Fitting a nanobody to the Holliday junction resolvase RecU

This site on RecU, a Holliday junction resolvase from Bacillales, poses a mixed chemical problem. It presents hydrophobic side chains, a strand with backbone groups available for hydrogen bonding, and loops bearing charges. A binder must cover the greasy surface while compensating any polar group it takes away from water.

The target sequence is: MYKGRAIAFEAKSTENPTRFDLKNIAHHQLDYLEKAEKMGAICFFLIEFSKDKSVFAVPLSVIQSHIRMSHQPKGKKSIPRADFDIYGHLVDQTERAPVDYLIHR

The starting nanobody is: DVQLVESGGGLVNPGGSLRLSCAASGRTSSIKAMGWFRQAPGKEREFVVAILLGRFPIDAVSLEGRFTISRDNAKNTVYLQINSLRPEDTAVYYCASTSSDGTIVVNDDPGYDYWGQGTLVTVSS

Structure prediction before any mutation:
Amino acid sequence: MYKGRAIAFEAKSTENPTRFDLKNIAHHQLDYLEKAEKMGAICFFLIEFSKDKSVFAVPLSVIQSHIRMSHQPKGKKSIPRADFDIYGHLVDQTERAPVDYLIHR
Amino acid sequence: DVQLVESGGGLVNPGGSLRLSCAASGRTSSIKAMGWFRQAPGKEREFVVAILLGRFPIDAVSLEGRFTISRDNAKNTVYLQINSLRPEDTAVYYCASTSSDGTIVVNDDPGYDYWGQGTLVTVSS
């Protein structure tokens, strides 16, 4: 266990270089991660932009926030690439403990 | 569909270092995560470290960063570097992988589909 917590993730990939469509996240996948998080698991997505092979670790809470905003009038139905730079974490194999970004705010 | 073979175990002195290898063969393009577990005599098997999509490492905090996973991009091989070895690190070390398309729990052994036979690491006291 990482700090006594289970670690659960979903892997996603998109060929769109500028955004990730929220429809790529199935309702049952979100429900499973939300239940796991309520039981104390660290939950996140690994999202690859396949054109440049970049991979971002994105906390479940960030995904939930974008879904919530997508339900507002004129709300975006996708996460723009720039938001991954702000709210996600670009994965670099040389980092020792990247999971800490998912549990420290 | 995935076969895993560990190597590199042996006898080492306290404070020493050791590098274990895990070679994957078979349907390796489907692998989503690879990890290392260990089982000391009389204890349950425990999570050590994993690497997700070959890029995102996760380690057990109780091991204080002494265990580092890495991947050779060309060989479908992951490595476990063990530093500052202690007698309590004596265990059989197992490589594991999962190709699940669903949600993956990476720091517990039910999350993994395929297992190697293990390699023994003995740290002298």

All structures and outcomes here come from computation, and none from experiment. Numbering is sequential along each chain, not by an antibody scheme. Each variant is built on and compared with the incumbent, the best design so far.

Variant 1. Changing Leu52 to Trp and Pro57 to Asn in the binder's CDR2 should make binding much weaker. Leu52 rests against target Phe9, Phe44 and Leu46; Trp trades Phe44 for Ala11, while Asn gives up proline's contact with target Pro98. The pose shifts, perhaps to accommodate the bulky indole, though either mutation could be responsible.

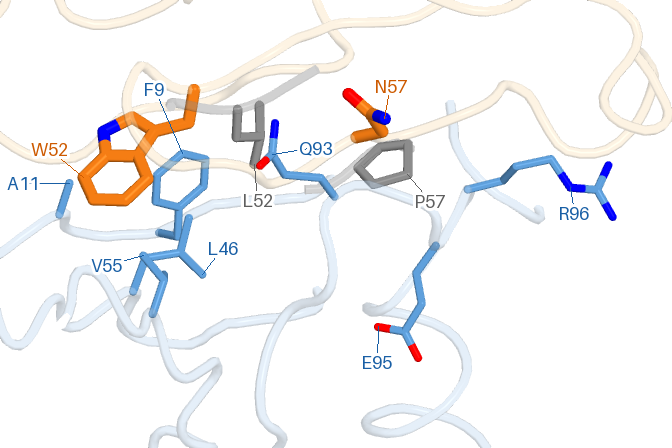
Leu52 to Trp and Pro57 to Asn near target Phe9, Leu46 and Arg96, with old side chains gray, new ones orange and target residues blue. Dashes in these pictures mark polar contacts in a single prediction; the text counts only contacts that most of the models share.

Variant 2. Mutating binder Ile58 to Thr, Thr103 to Tyr and Ile104 to Val is predicted to strongly disfavor binding. Thr58 only grazes target Ile7 and Val99, where isoleucine packs. Tyr103 adds contacts with target Ala8 and Leu33 but loses the side-chain hydrogen bond to Glu10, and Val104 retains target Phe9. Trimming two isoleucines may cost more than the ring supplies.

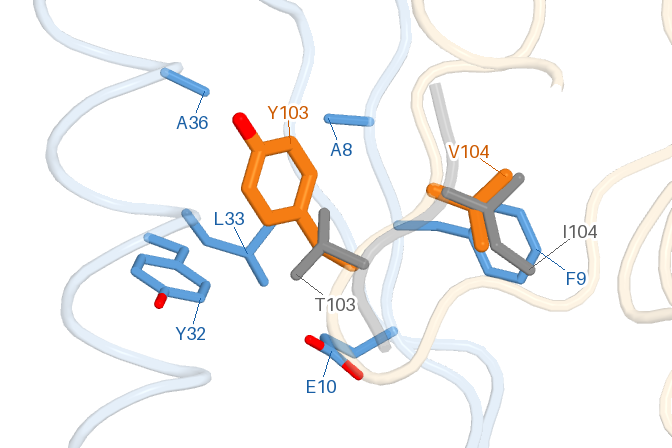
Thr103 to Tyr and Ile104 to Val near target Phe9, Glu10 and Tyr32.

Variant 3. With binder Arg55 to Gly, Pro110 to Ala and Gly111 to Ser, predicted binding gets better. Arginine's hydrogen bond to the target's Lys53 backbone and its contact with Val55 disappear, while binder Lys32 gains target Ala11. Positions 110 and 111 make no lasting contact before or after. The contacts do not readily explain the gain, although glycine may let CDR2 relax. All three mutations carry forward.

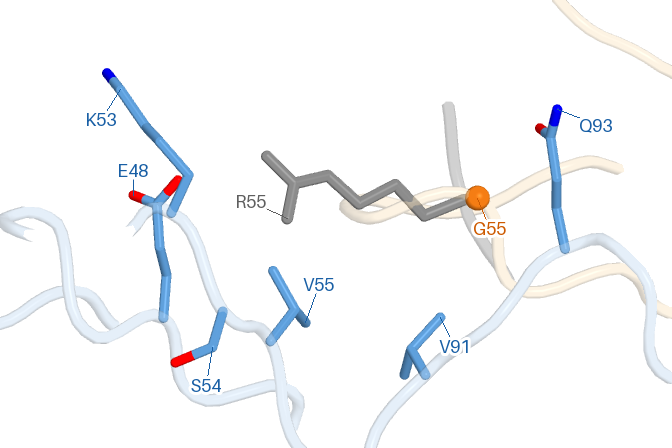
Arg55 to Gly near target Lys53, Val55 and Val91.

Variant 4. Changing binder Pro57 to Lys should make binding tighter. Proline leans on target Pro98, whereas lysine hydrogen-bonds to the backbone of target Gln93. A long, flexible donor plausibly suits this loop's available carbonyl. Lys57 joins the incumbent.

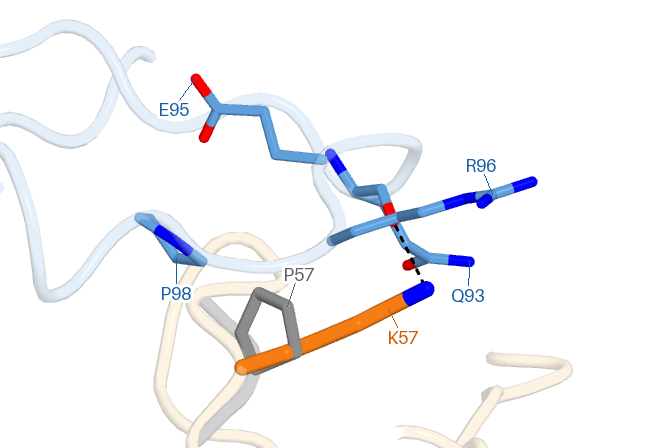
Pro57 to Lys near target Gln93 and Pro98.

Variant 5. Mutating binder Leu52 to Ile and Lys57 to Glu is expected to disfavor binding heavily. Ile52 keeps target Phe9 but loses Phe44 and Leu46, suggesting that the position of the branch matters. Glutamate cannot donate lysine's hydrogen bond to target Gln93 and finds no stable partner. Both losses may contribute.

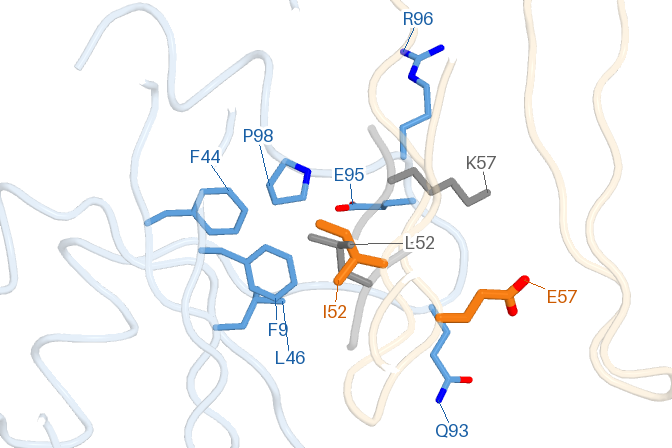
Leu52 to Ile and Lys57 to Glu near target Phe9, Phe44, Leu46 and Gln93.

Variant 6. With Asp109 to Pro in the binder's CDR3, predicted binding stays about where it was. Neither residue has a persistent target contact, so the loop apparently tolerates losing both charge and flexibility here. The incumbent keeps Asp109.

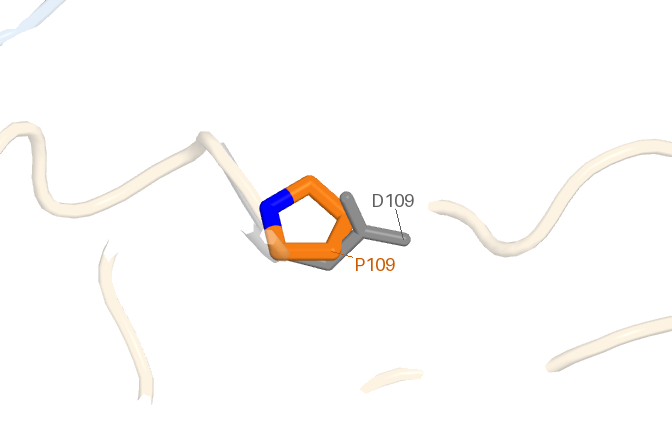
Asp109 to Pro, with no target residue near enough to draw.

Variant 7. Changing binder Asn107 to Met together with Asp109 to Pro should tighten binding. Methionine gives up hydrogen bonds to the backbone of target Arg5 and Ile7 but still lies against Met1, Ala6 and Ile7. Elsewhere, binder Leu53 gains target Val55, and binder Asp101 gains a backbone hydrogen bond to target Gln29. Since Pro109 alone is neutral, Met107 is the likelier cause, perhaps because it matches its nonpolar neighbors. Both mutations are kept.

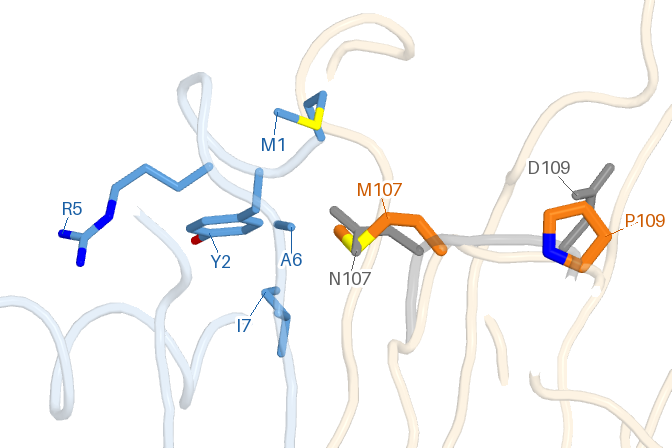
Asn107 to Met and Asp109 to Pro, with target Met1, Ala6 and Ile7.

Variant 8. Mutating binder Asp101 to Thr and Ile104 to Tyr strongly disfavors binding in the prediction. Thr101 loses the bond to target Gln29, while Tyr104 preserves backbone pairing and packing with target Phe9. Packing on target Gln93 and Ala6 also lapses, so the larger ring may unsettle the fit, though its effect is not isolated.

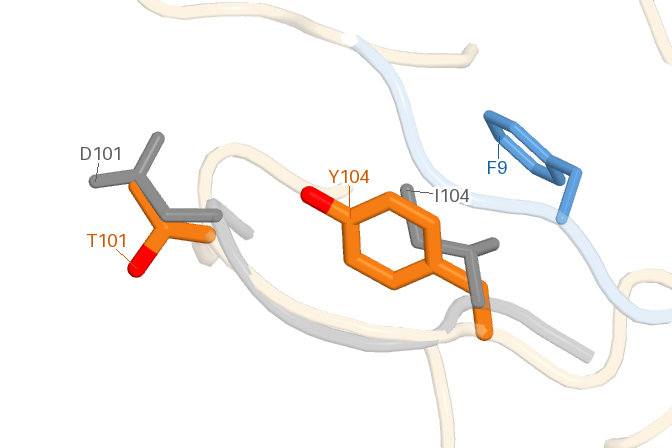
Asp101 to Thr and Ile104 to Tyr, with target Phe9.

Variant 9. When it comes to binder Asp101 to Glu, computed binding is essentially unchanged. The hydrogen bond to target Gln29 survives, as is reasonable for a backbone interaction, although binder Met107 loses target Ala6. Asp101 stays.

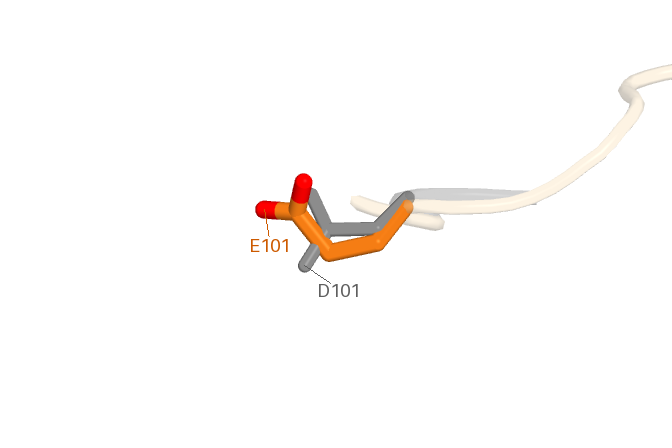
Asp101 to Glu, with no target residue within drawing range.

Variant 10. Changing binder Leu52 to Pro and Ile104 to Thr should make binding far weaker. Both original residues touch target Phe9, but the variant cannot be placed reliably, so its contacts are unknown. Proline may distort CDR2, and threonine brings a hydroxyl to a greasy position.

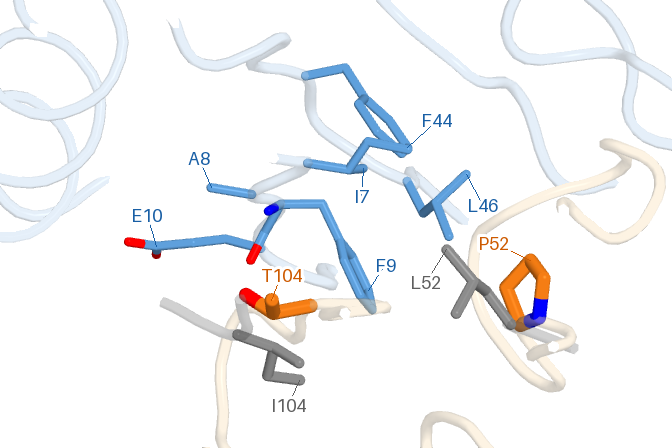
Leu52 to Pro and Ile104 to Thr, laid onto the incumbent's pose near target Phe9, Phe44 and Leu46.

Variant 11. Mutating binder Ile104 to Trp is predicted to disfavor binding sharply. Both backbone pairing and packing with target Phe9 vanish, and the new residue meets target Ala11 and Gln29 instead. Binder Leu52 also loses target Phe44. The indole seems too large to fit while the strands stay paired.

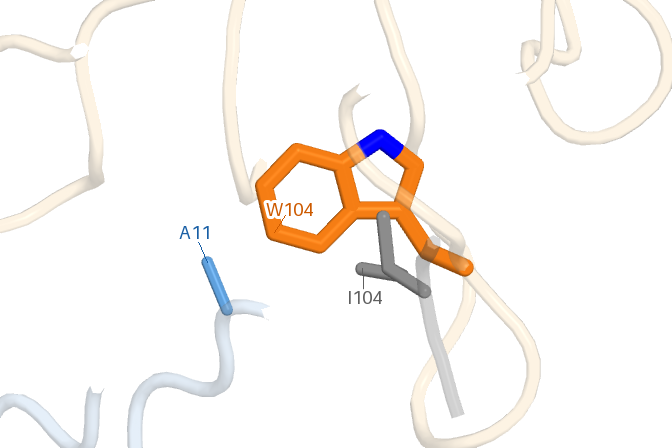
Ile104 to Trp near target Ala11, with the old binder laid onto the new pose.

Variant 12. With binder Leu53 to Met, Asp59 to Glu and Asp101 to Glu, modelled binding holds roughly level. Met53 adds target Ala11, Leu46 and Glu48 to the Val55 contact. Glu59 forms a salt bridge with target Arg96, whereas aspartate only brushes Tyr2, and Glu101 retains target Gln29. The added contacts bring no clear gain, possibly because ordering longer side chains has a cost. The incumbent stands.

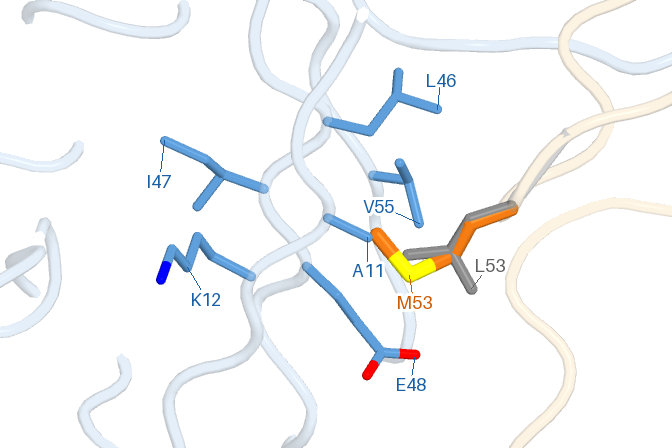
Leu53 to Met near target Ala11, Leu46, Glu48 and Val55.

Variant 13. Changing binder Gly55 to Tyr, Thr103 to Arg and Ile104 to Phe should weaken binding greatly. In the incumbent, Thr103 hydrogen-bonds to target Glu10 and Ile104 pairs with target Phe9. The variant has no trustworthy pose, so crowding by three larger residues is only a guess.

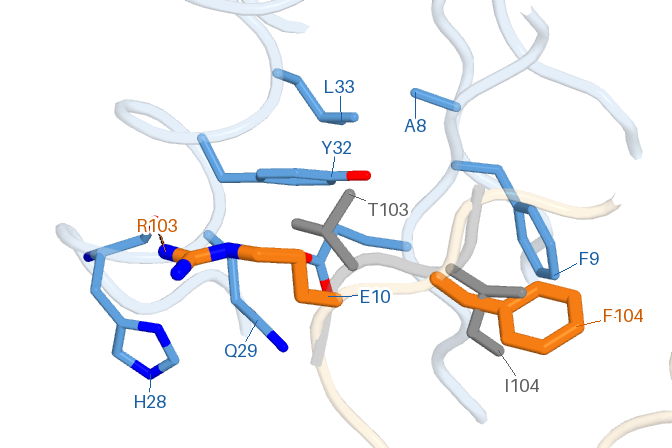
Thr103 to Arg and Ile104 to Phe near target Phe9, Glu10 and Tyr32.

Variant 14. Mutating binder Gly54 to Asp is expected to strongly disfavor binding. Glycine lies just within reach of target Val55, Val91, Asp92 and Gln93; with aspartate, no dependable pose emerges. A carboxylate may be unwelcome beside valines and another acid, or the loop may need backbone angles that favor glycine.

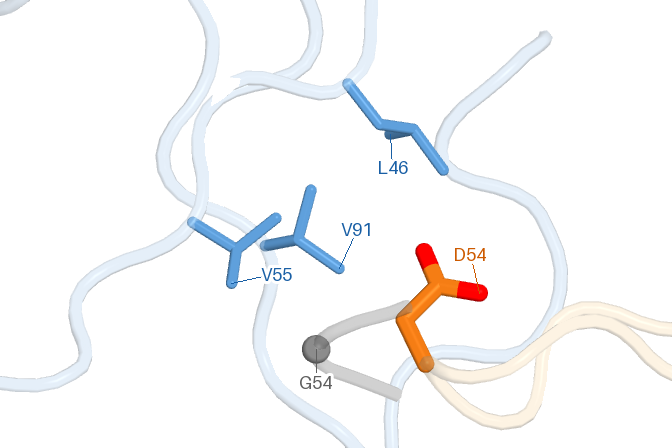
Gly54 to Asp near target Leu46, Val55 and Val91.

Variant 15. With binder Val106 to Ile, predicted binding gets worse. Backbone pairing with target Ile7 and packing against Ile7 and Phe9 persist, but binder Leu53 loses target Val55. The local contacts do not explain the decline; an extra carbon in a snug space may nudge the binder.

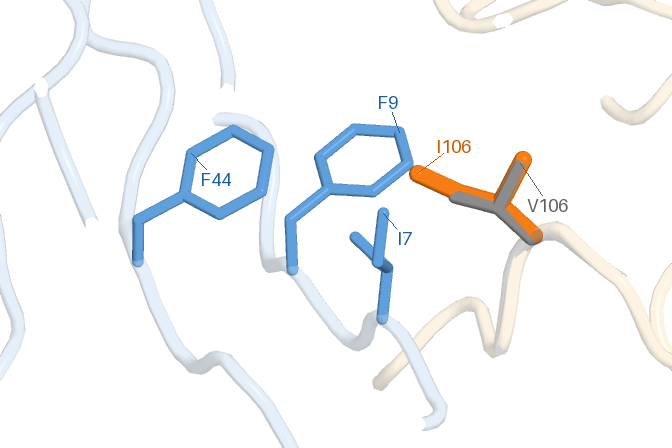
Val106 to Ile near target Ile7, Phe9 and Phe44.

Variant 16. Changing binder Phe56 to Gln and Lys57 to His should make binding much weaker. Phenylalanine sits among target Phe44, Leu46, Ala57, Val91, Pro98, Val99 and Leu102, of which glutamine keeps only Leu46, Val91 and Pro98. Histidine trades the bond to target Gln93 for contact with Arg96. A polar amide probably fills this hydrophobic pocket poorly, though both mutations may matter.

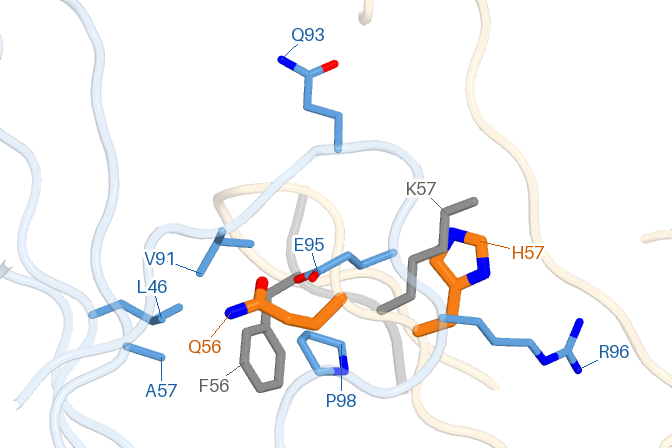
Phe56 to Gln and Lys57 to His near target Leu46, Val91, Arg96 and Pro98.

Variant 17. Mutating binder Leu52 to Ile, Gly54 to Thr and Ile58 to Leu is computed to disfavor binding heavily. Position 52 loses target Leu46 and position 58 loses target Val99, while Thr54 now meets target Leu46 and Val91. Binder Lys57 also loses its hydrogen bond. The surface appears to select for shape as well as hydrophobicity, but no single cause is isolated.

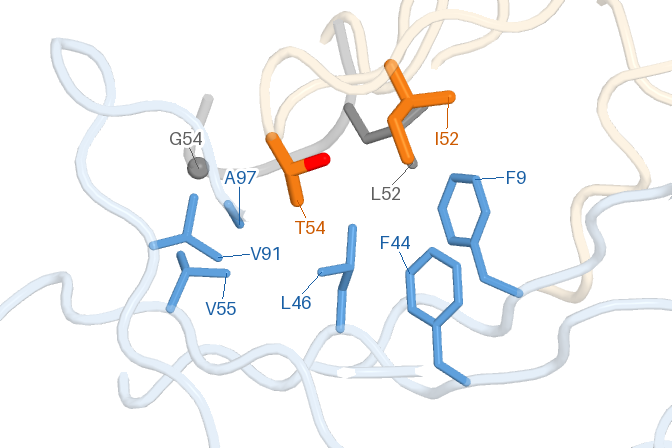
Leu52 to Ile and Gly54 to Thr near target Phe9, Phe44, Leu46 and Val91.

Variant 18. With binder Ile104 to Val and Val106 to Ile, predicted binding gets much worse. Both positions keep their backbone bonds and packing at target Phe9 and Ile7, and binder Leu53 again loses target Val55. The drop exceeds that for Ile106 alone, suggesting that shortening residue 104 adds a penalty, perhaps by covering Phe9 less fully.

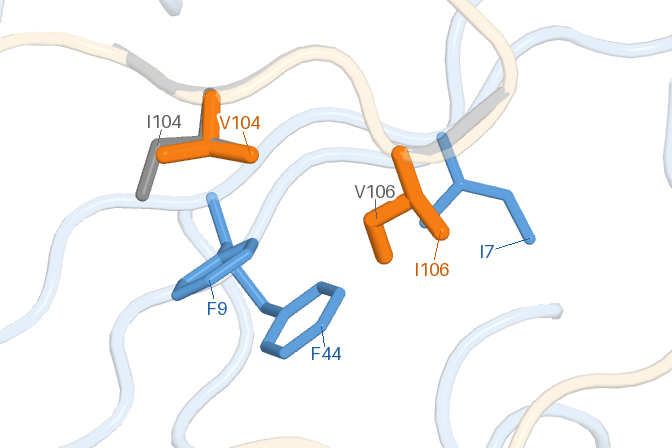
Ile104 to Val and Val106 to Ile near target Ile7, Phe9 and Phe44.

The best design overall is variant 7, which carries Arg55 to Gly, Pro57 to Lys, Asn107 to Met, Asp109 to Pro, Pro110 to Ala and Gly111 to Ser. It is predicted to bind far better than the start, with a confidently modelled interface.

Its sequence is: DVQLVESGGGLVNPGGSLRLSCAASGRTSSIKAMGWFRQAPGKEREFVVAILLGGFKIDAVSLEGRFTISRDNAKNTVYLQINSLRPEDTAVYYCASTSSDGTIVVMDPASYDYWGQGTLVTVSS

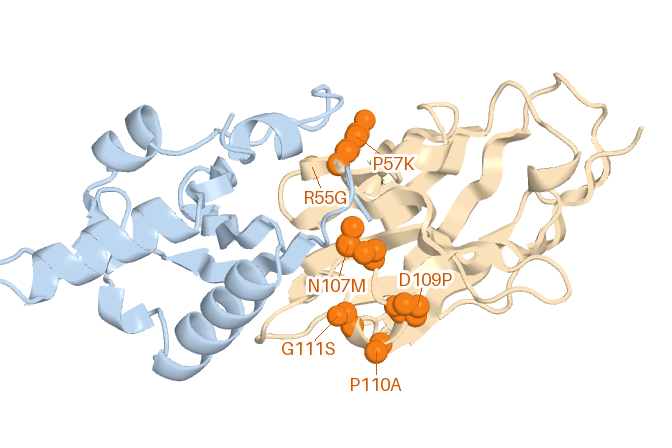
The final complex, with the target pale blue, the binder pale orange and side chains that differ from the start as orange spheres.

The predictions favor a binder that covers RecU's hydrophobic strand surface with CDR2 and pairs with its backbone through CDR3. In CDR2, that means aromatic Phe56 in the pocket, aliphatic Leu52 and Ile58 beside it, glycine at 54, and a long donor, Lys57, reaching the backbone of target Gln93. In CDR3, Ile104 and Val106 pair with and cover target Phe9 and Ile7, flanked by small, polar Thr103 at target Glu10 and nonpolar Met107 at the start of the target chain.

Single mutations argue against aspartate at binder position 54, tryptophan at 104 and even isoleucine at 106. Combined mutations argue, less directly, against reshaping Leu52, Ile58 or Ile104, making 56 polar or making 57 acidic. Binder positions 53, 59, 101 and 109 tolerate some change, but in the hydrophobic center the predictions favor a close match of size and branching.